Substitutions in a nanobody modelled against an Actinomycetospora PASTA domain protein

A leucine on an exposed strand lies at the centre of this site, its side chain met by residues from both CDR1 and CDR2 of the starting nanobody. The target is a beta-lactam-binding protein with a PASTA domain from Actinomycetospora, and the sequence shown may be only one domain of it. The binder is a 115-residue VHH.

Target sequence: MSEDTATTSSRPAARVPELTGVPVSEAHDRALDAGLLAVPENAFHTAAGRAHVGRQDPEPGTSVETGSIVRIWISSD

Starting binder: QVQLVESGGGLVQAGGSLRLSCAASGFTVSKRNMYWYRQAPGKEREWVAAIEAVNGITEYADSVKGRFTISRDNAKNTVYLQMNSLKPEDTAVYYCYVYVGGEYWGQGTQVTVSA

Predicted starting complex, target first:
Amino acid sequence: MSEDTATTSSRPAARVPELTGVPVSEAHDRALDAGLLAVPENAFHTAAGRAHVGRQDPEPGTSVETGSIVRIWISSD
Amino acid sequence: QVQLVESGGGLVQAGGSLRLSCAASGFTVSKRNMYWYRQAPGKEREWVAAIEAVNGITEYADSVKGRFTISRDNAKNTVYLQMNSLKPEDTAVYYCYVYVGGEYWGQGTQVTVSA
């Protein structure tokens, strides 16, 4: 029994995970495990190697459709 | 060495179509999320489309949804952006992007849509 009555009933709900503070590769893995796609918003200058997520949108715990994006802002140490 | 090379840009009339290609080397496109971004003159670079590595889920910015299709050809290690029903607002340099131990961008390909 689905609680989802949205007009696009082909996608179940998913919950946005906590991505802030983790390495970018782990953030991609967490997003995928939740059925979501992480999208880097500031991905044209960030230094390679030790990059991590400094901010995300939507916030952790937000309910979205499976396959939705989660915007991330990458920070360098 | 990770490298991304975009091609297929050009001048097209509104309502027309173009197919962009992003040839990748130094990694396998089917094992990484792949992205298209664009940057219009005087605007910030914005996300356009993505294809997810594991399940092949595709997602699009609202402004292009229903008109653009991202796809990949694993045998050619290449990602595509099929752009249909082009509008003058789609005029931009289009970039391919991947994160593989670091961020990598292609050089970009110009798409110009005349009214």

All structures and outcomes here come from computational prediction, and none is measured in an assay. Numbering runs sequentially along each chain and follows no antibody scheme. Target residues are always labelled as such, as with the central leucine, target L37; all others belong to the binder. Each design is made from, and compared with, the best sequence so far, called the template.

Design 1. A50->L enlarges a CDR2 alanine that rests against target L37. This variant is predicted to be a weaker binder than the template. It cannot be placed on the target with confidence, so its contacts are unknown. The space beside target L37 probably fits a methyl group better than a branched leucine. The starting binder remains the template.

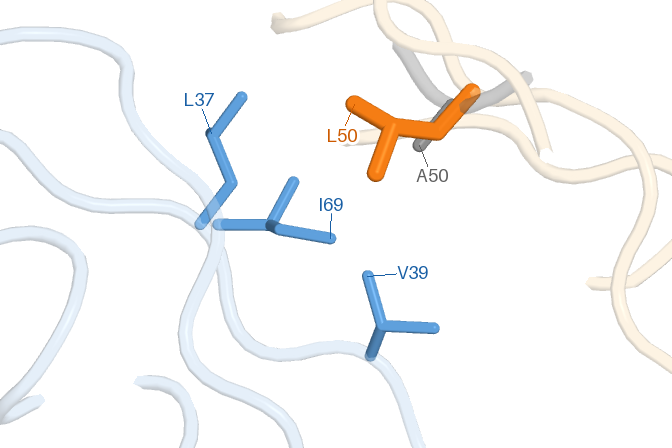
A50->L beside target L37, V39 and I69, with the old side chain in gray, the new one in orange and target residues in blue. The close-ups each come from a single predicted structure, whose polar contacts are dashed; the text goes by what most predictions agree on, which may be fewer bonds.

Design 2. Y35->D/Y99->F/G101->A alters CDR1 and CDR3. Y35 hydrogen-bonds to the backbone of target A38 and lies against target V39 and P40, Y99 contacts target V24, and G101 grazes target A48 and G49. In the prediction, the combination appears to compromise binding severely. No reliable complex emerges. Aspartate lacks the reach and ring surface of Y35, which is a plausible cause, but the three effects cannot be separated.

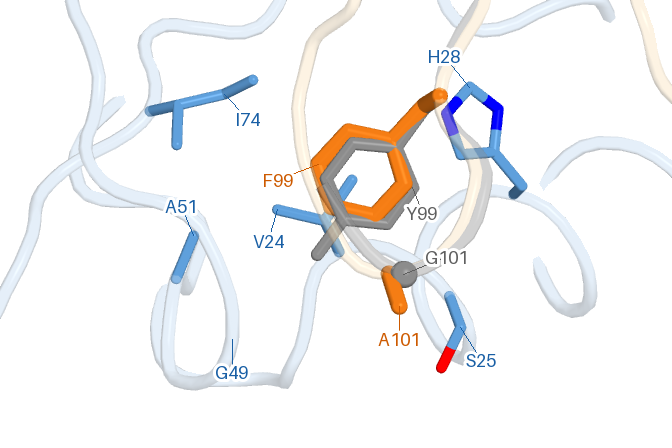
Y99->F and G101->A, superposed on the template's pose, with target V24, S25, H28, G49, A51 and I74.

Design 3. N33->D/I57->G/G102->L changes one residue in each CDR. N33 hydrogen-bonds to target H28 and touches target L37, while I57 and G102 only brush target G67 and A48, respectively. The modelled complex is likely far looser than with the template. Its geometry is uncertain. A charge beside a hydrophobic leucine, a more flexible CDR2 and a bulkier CDR3 could each contribute.

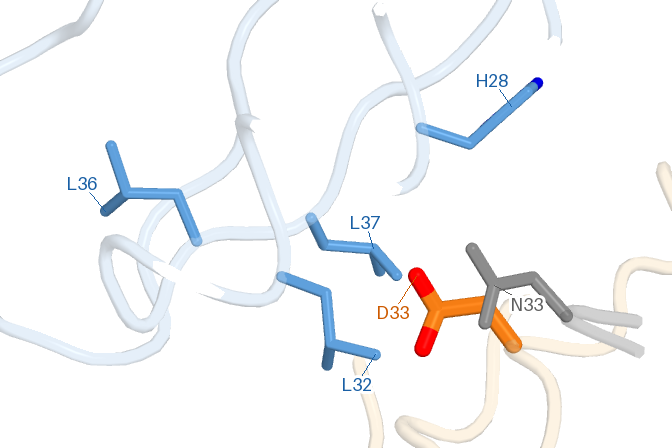
N33->D with target H28, L32, L36 and L37.

Design 4. N33->M replaces on its own the asparagine that meets target H28 and L37. With methionine in place, the binder is expected to bind much worse. No dependable contacts can be assigned. Methionine is longer and lacks the amide's hydrogen-bonding groups, which suggests that hydrophobic bulk near target L37 is a poor exchange for a compact polar contact.

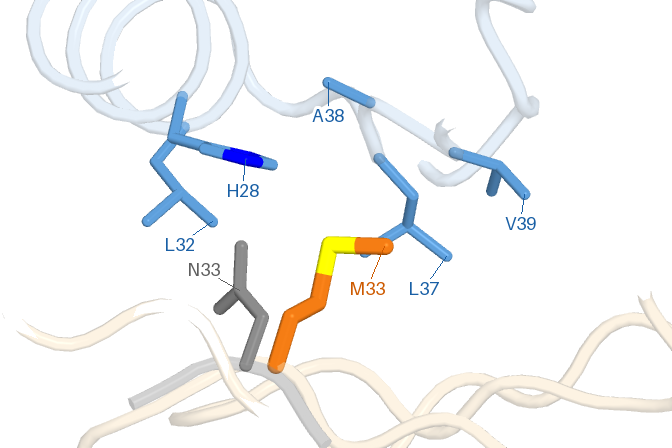
N33->M with target H28, L32, L37, A38 and V39.

Design 5. V54->A/T58->S/G102->R trims two CDR2 residues that have no consistent target contact and replaces the CDR3 glycine that skims target A48. The variant is computed to be a stronger binder than the template. None of the new side chains engages the target steadily. Elsewhere, I57 settles against target G67, while Y35 loses contact with target P40, E52 with target L32 and E103 with target A43. The benefit may come from a small shift in how the binder sits, but the contacts do not explain it or single out a substitution. All three are carried forward in the new template.

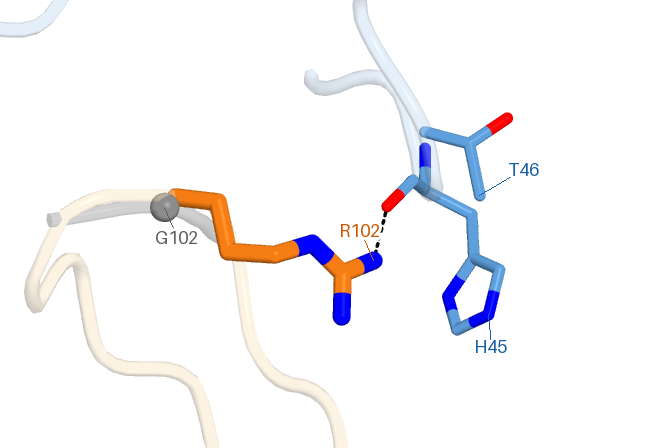
G102->R near target H45 and T46, with the previous binder superposed on the variant's pose.

Design 6. N33->D/A50->I/I57->M spans CDR1 and CDR2. In the current template, N33 hydrogen-bonds to the backbone of target L36, both N33 and A50 touch target L37, and I57 lies against target R11 and G67. The set appears to cut predicted binding sharply. The binder finds no well-defined position. Crowding at position 50 would agree with design 1, and an aspartate side chain cannot donate a hydrogen bond as asparagine does, although neither effect is isolated here.

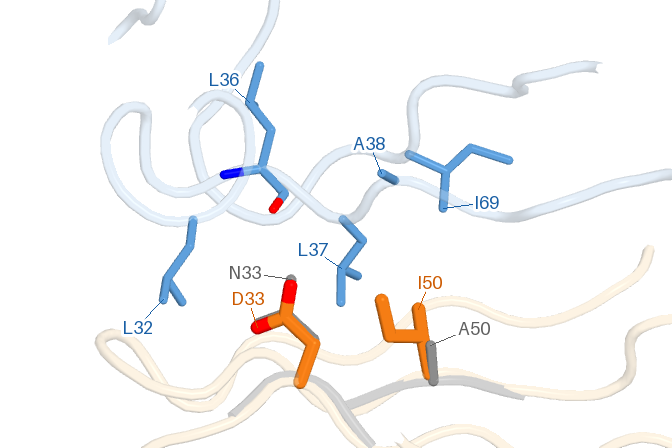
N33->D and A50->I, superposed on the template's pose, with target L32, L36, L37, A38 and I69.

Design 7. I51->S puts a small polar residue in place of a CDR2 isoleucine that makes only marginal contact with target L37. The resulting complex is predicted to be much looser than with the template. Its arrangement is unresolved. In nanobodies this position usually points into the domain's own core, so serine may remove support for the strand that carries A50 and E52.

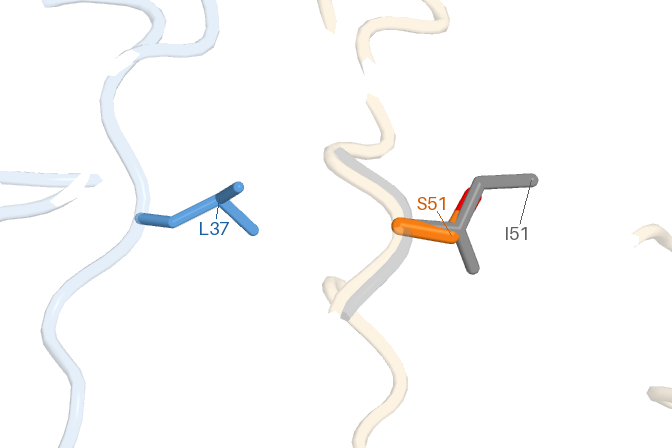
I51->S, superposed on the template's pose, with target L37.

Design 8. Y99->H shortens a CDR3 aromatic that lies on a helix, touching target V24, S25 and H28 and hydrogen-bonding to the backbone of target S25. With histidine in place, the binder is expected to bind far better. H99 keeps the same packing partners but lacks the tyrosine's hydrogen bond, and the backbone of G101 now bonds to target S25. The smaller ring plausibly lets the loop approach the helix while still covering it. This design becomes the template.

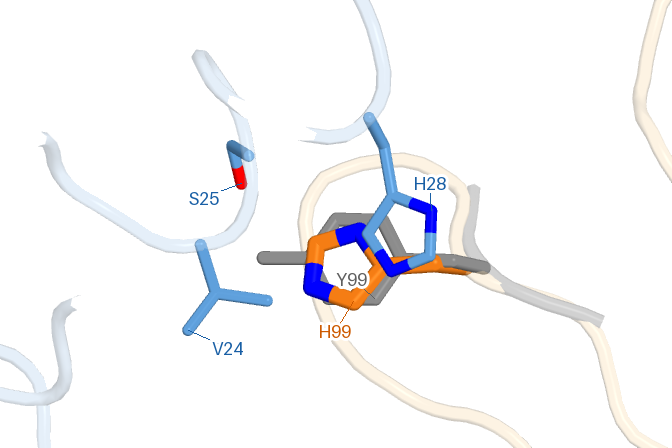
Y99->H with target V24, S25 and H28.

Design 9. I57->M exchanges the branched CDR2 side chain lying against target R11 and G67 for an unbranched one. This variant is predicted to be a much weaker binder than the template. M57 touches the same target residues, so the contacts do not account for the loss. The greater flexibility of methionine is one possible cost.

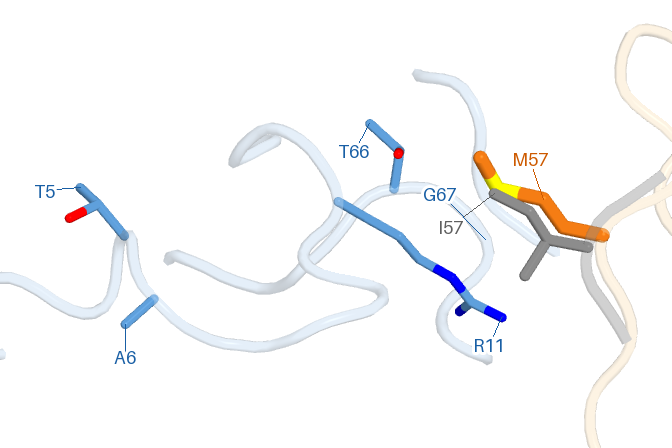
I57->M with target T5, A6, R11, T66 and G67.

Design 10. I51->F/S58->K/G101->M enlarges three residues. I51 scarcely reaches target L37, S58 has no stable partner on the target, and G101 makes the backbone hydrogen bond to target S25. As modelled, the combination appears to impair binding greatly. No trustworthy placement is obtained. Phenylalanine may overfill the space beneath CDR2 and methionine may restrict CDR3, but a role for the lysine cannot be excluded.

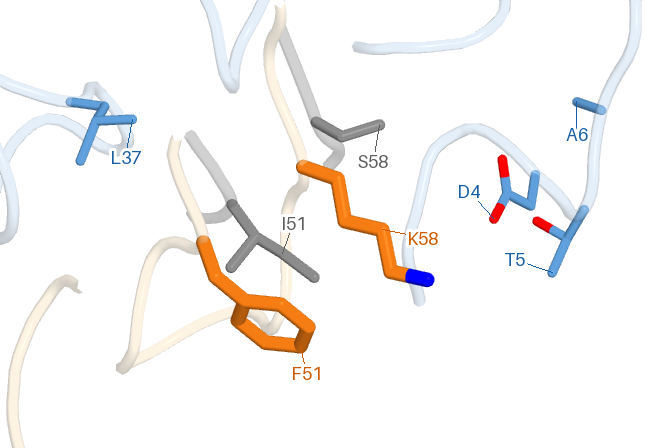
S58->K and I51->F with target D4, T5, A6 and L37.

Design 11. N33->D/E52->A/H99->Y affects all three CDRs. N33 bonds to the backbone of target L36 and touches target L37, E52 rests on target G35, L37 and G67, and H99 covers target V24, S25 and H28. The computed complex is likely far looser than with the template. D33 still touches target L37 but has no hydrogen bond, and A52 makes no steady contact. Y99 regains its bond to the backbone of target S25, while G101 loses its own bond to that residue and the salt bridge from R32 to target D29 disappears. Undoing design 8 probably explains part of the decline, and the losses around target L37 may add to it.

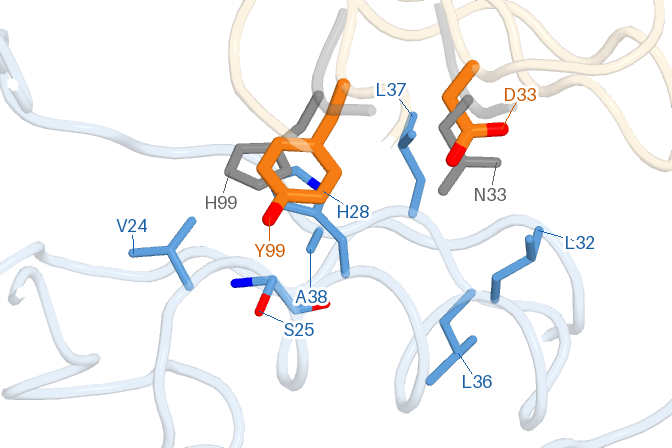
H99->Y and N33->D with target V24, S25, H28, L32, L36, L37 and A38.

Design 12. I51->H introduces a polar ring at the CDR2 position that only grazes target L37. With this substitution, the binder is expected to bind much worse. H51 has no steady target contact. W105 gains contact with target F44, but the hydrogen bonds from N33 to target L36 and from G101 to target S25 are both lost. Together with design 7, these distant changes suggest that isoleucine helps hold the binding face in shape.

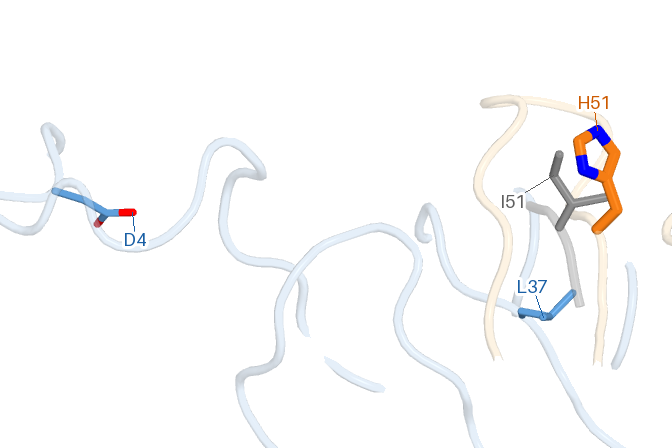
I51->H with target D4 and L37.

Design 13. Y35->K/I57->S/R102->K again changes each CDR. Y35 bonds to the backbone of target A38 and lies over target A38 and V39, I57 meets target R11 and G67, and R102 lightly touches target S25. The variant is modelled as a far weaker binder than the template. Its contacts cannot be read with confidence. Lysine is long but offers no flat surface to the strand, making position 35 a reasonable suspect, though the other substitutions may also matter.

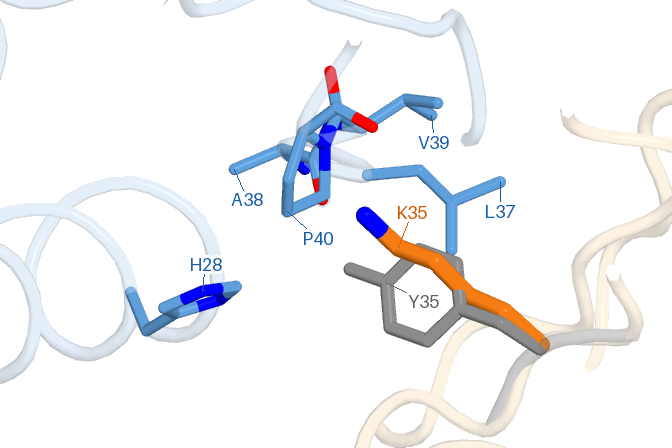
Y35->K, superposed on the template's pose, with target H28, L37, A38, V39 and P40.

Design 14. I57->W places a large aromatic where isoleucine contacts target R11 and G67. The substitution appears to be neutral for predicted binding. W57 retains both partners and also reaches target T66. This edge of the site seems to have room for bulk without rewarding it, so size alone is unlikely to explain the methionine result in design 9. The template keeps I57.

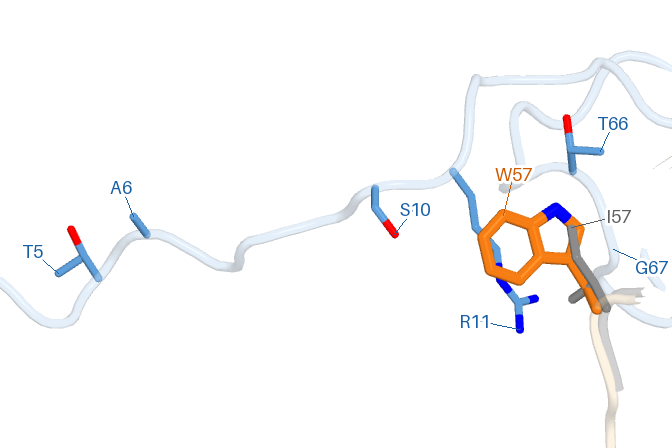
I57->W with target T5, A6, S10, R11, T66 and G67.

Design 15. G101->Y adds a side chain to the CDR3 residue whose backbone bonds to target S25. The predicted complex is likely looser than with the template. The hydrogen bond persists and the ring gains no partner, so no lost contact explains the result. Glycine may simply adopt the required loop conformation more easily.

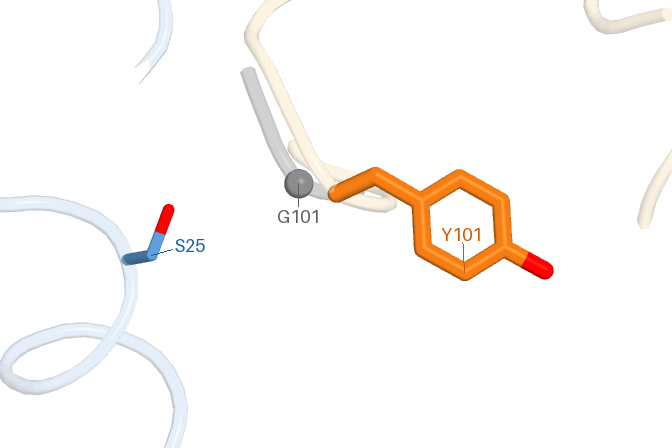
G101->Y with target S25.

Design 16. R32->K/Y35->S/S58->K alters two CDR1 contacts, the salt bridge from R32 to target D29 and the hold of Y35 on target A38 and V39, along with a CDR2 serine that has no regular target contact. With these in place, the binder is expected to bind far worse. No convincing bound arrangement is found. Lysine could in principle preserve the salt bridge, whereas serine is probably too short to stand in for tyrosine, but the individual contributions are unknown.

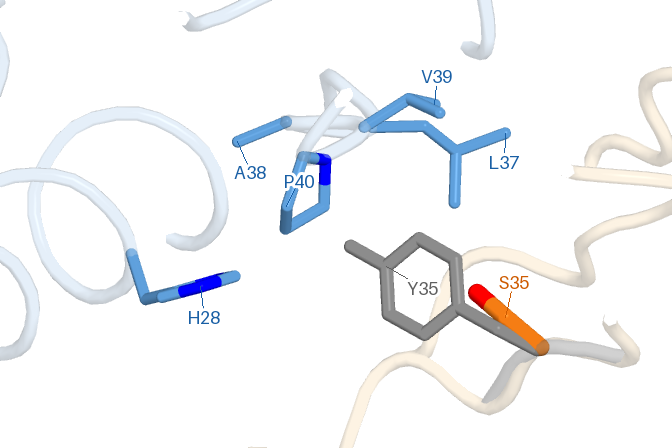
Y35->S, superposed on the template's pose, with target H28, L37, A38, V39 and P40.

Design 17. Y35->Q changes only the tyrosine that bonds to the backbone of target A38 and covers target A38 and V39. This variant is predicted to be a much weaker binder than the template. It has no reliable position on the target. Glutamine can also form hydrogen bonds, so the loss suggests that the rigid ring matters, both as a packing surface and as a spacer that positions the hydroxyl. The same inference fits the designs containing aspartate, lysine or serine here.

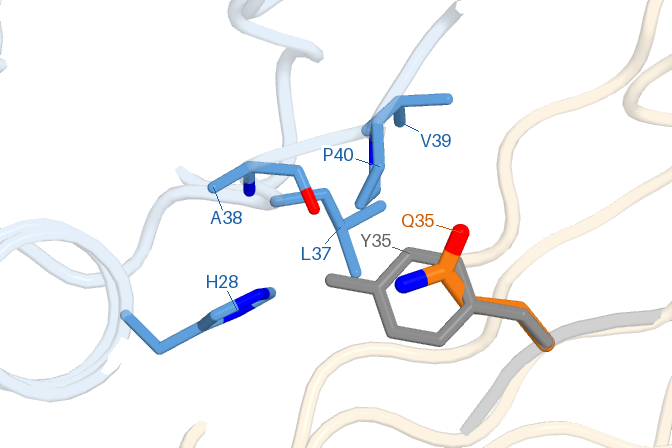
Y35->Q, superposed on the template's pose, with target H28, L37, A38, V39 and P40.

The best sequence overall is design 8, which carries V54->A/T58->S/Y99->H/G102->R relative to the start. It is predicted to bind far better than the starting nanobody, and its interface is modelled with moderate confidence.

Final binder: QVQLVESGGGLVQAGGSLRLSCAASGFTVSKRNMYWYRQAPGKEREWVAAIEAANGISEYADSVKGRFTISRDNAKNTVYLQMNSLKPEDTAVYYCYVHVGREYWGQGTQVTVSA

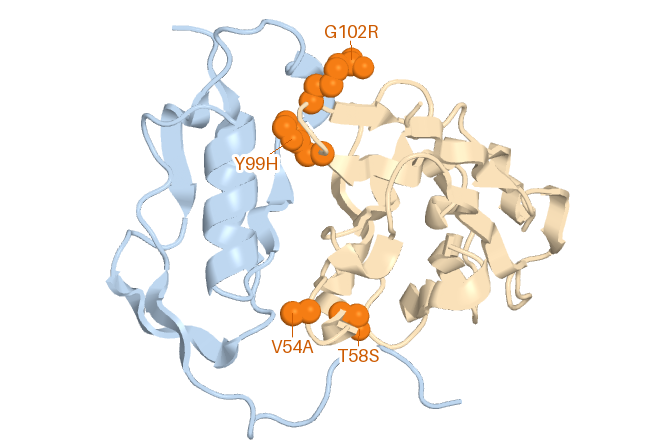
The whole final complex, with the target in pale blue, the binder in pale orange and side chains that differ from the start as orange spheres.

The predictions favor a binder that covers the hydrophobic strand from target L37 to P40 while hydrogen-bonding to the exposed backbone in and beside it. That calls for a compact amide at position 33 to meet target L36, tyrosine at 35 to meet target A38, and a small side chain at 50 next to target L37. Framework Y37 bonds to the backbone of target P40, and W47, Y97 and W105 add aromatic packing, although none of these four is varied. E52 adds contact with target L37, and salt bridges join R32 to target D29 and E59 to target R11; their separate value is untested.

At the helix bearing target V24, S25 and H28, the predictions prefer histidine to tyrosine at position 99, the clearest single gain, and glycine to tyrosine at 101. They also favor isoleucine at 51, probably as internal support, and either isoleucine or tryptophan at 57. A54, S58 and R102 are supported only as a group. The changes to avoid, on this computed evidence, are removal of the ring at 35, methionine at 33 or 57, added bulk at 50 and polar residues at 51. Aspartate at 33 is also suspect, though it appears only alongside other substitutions.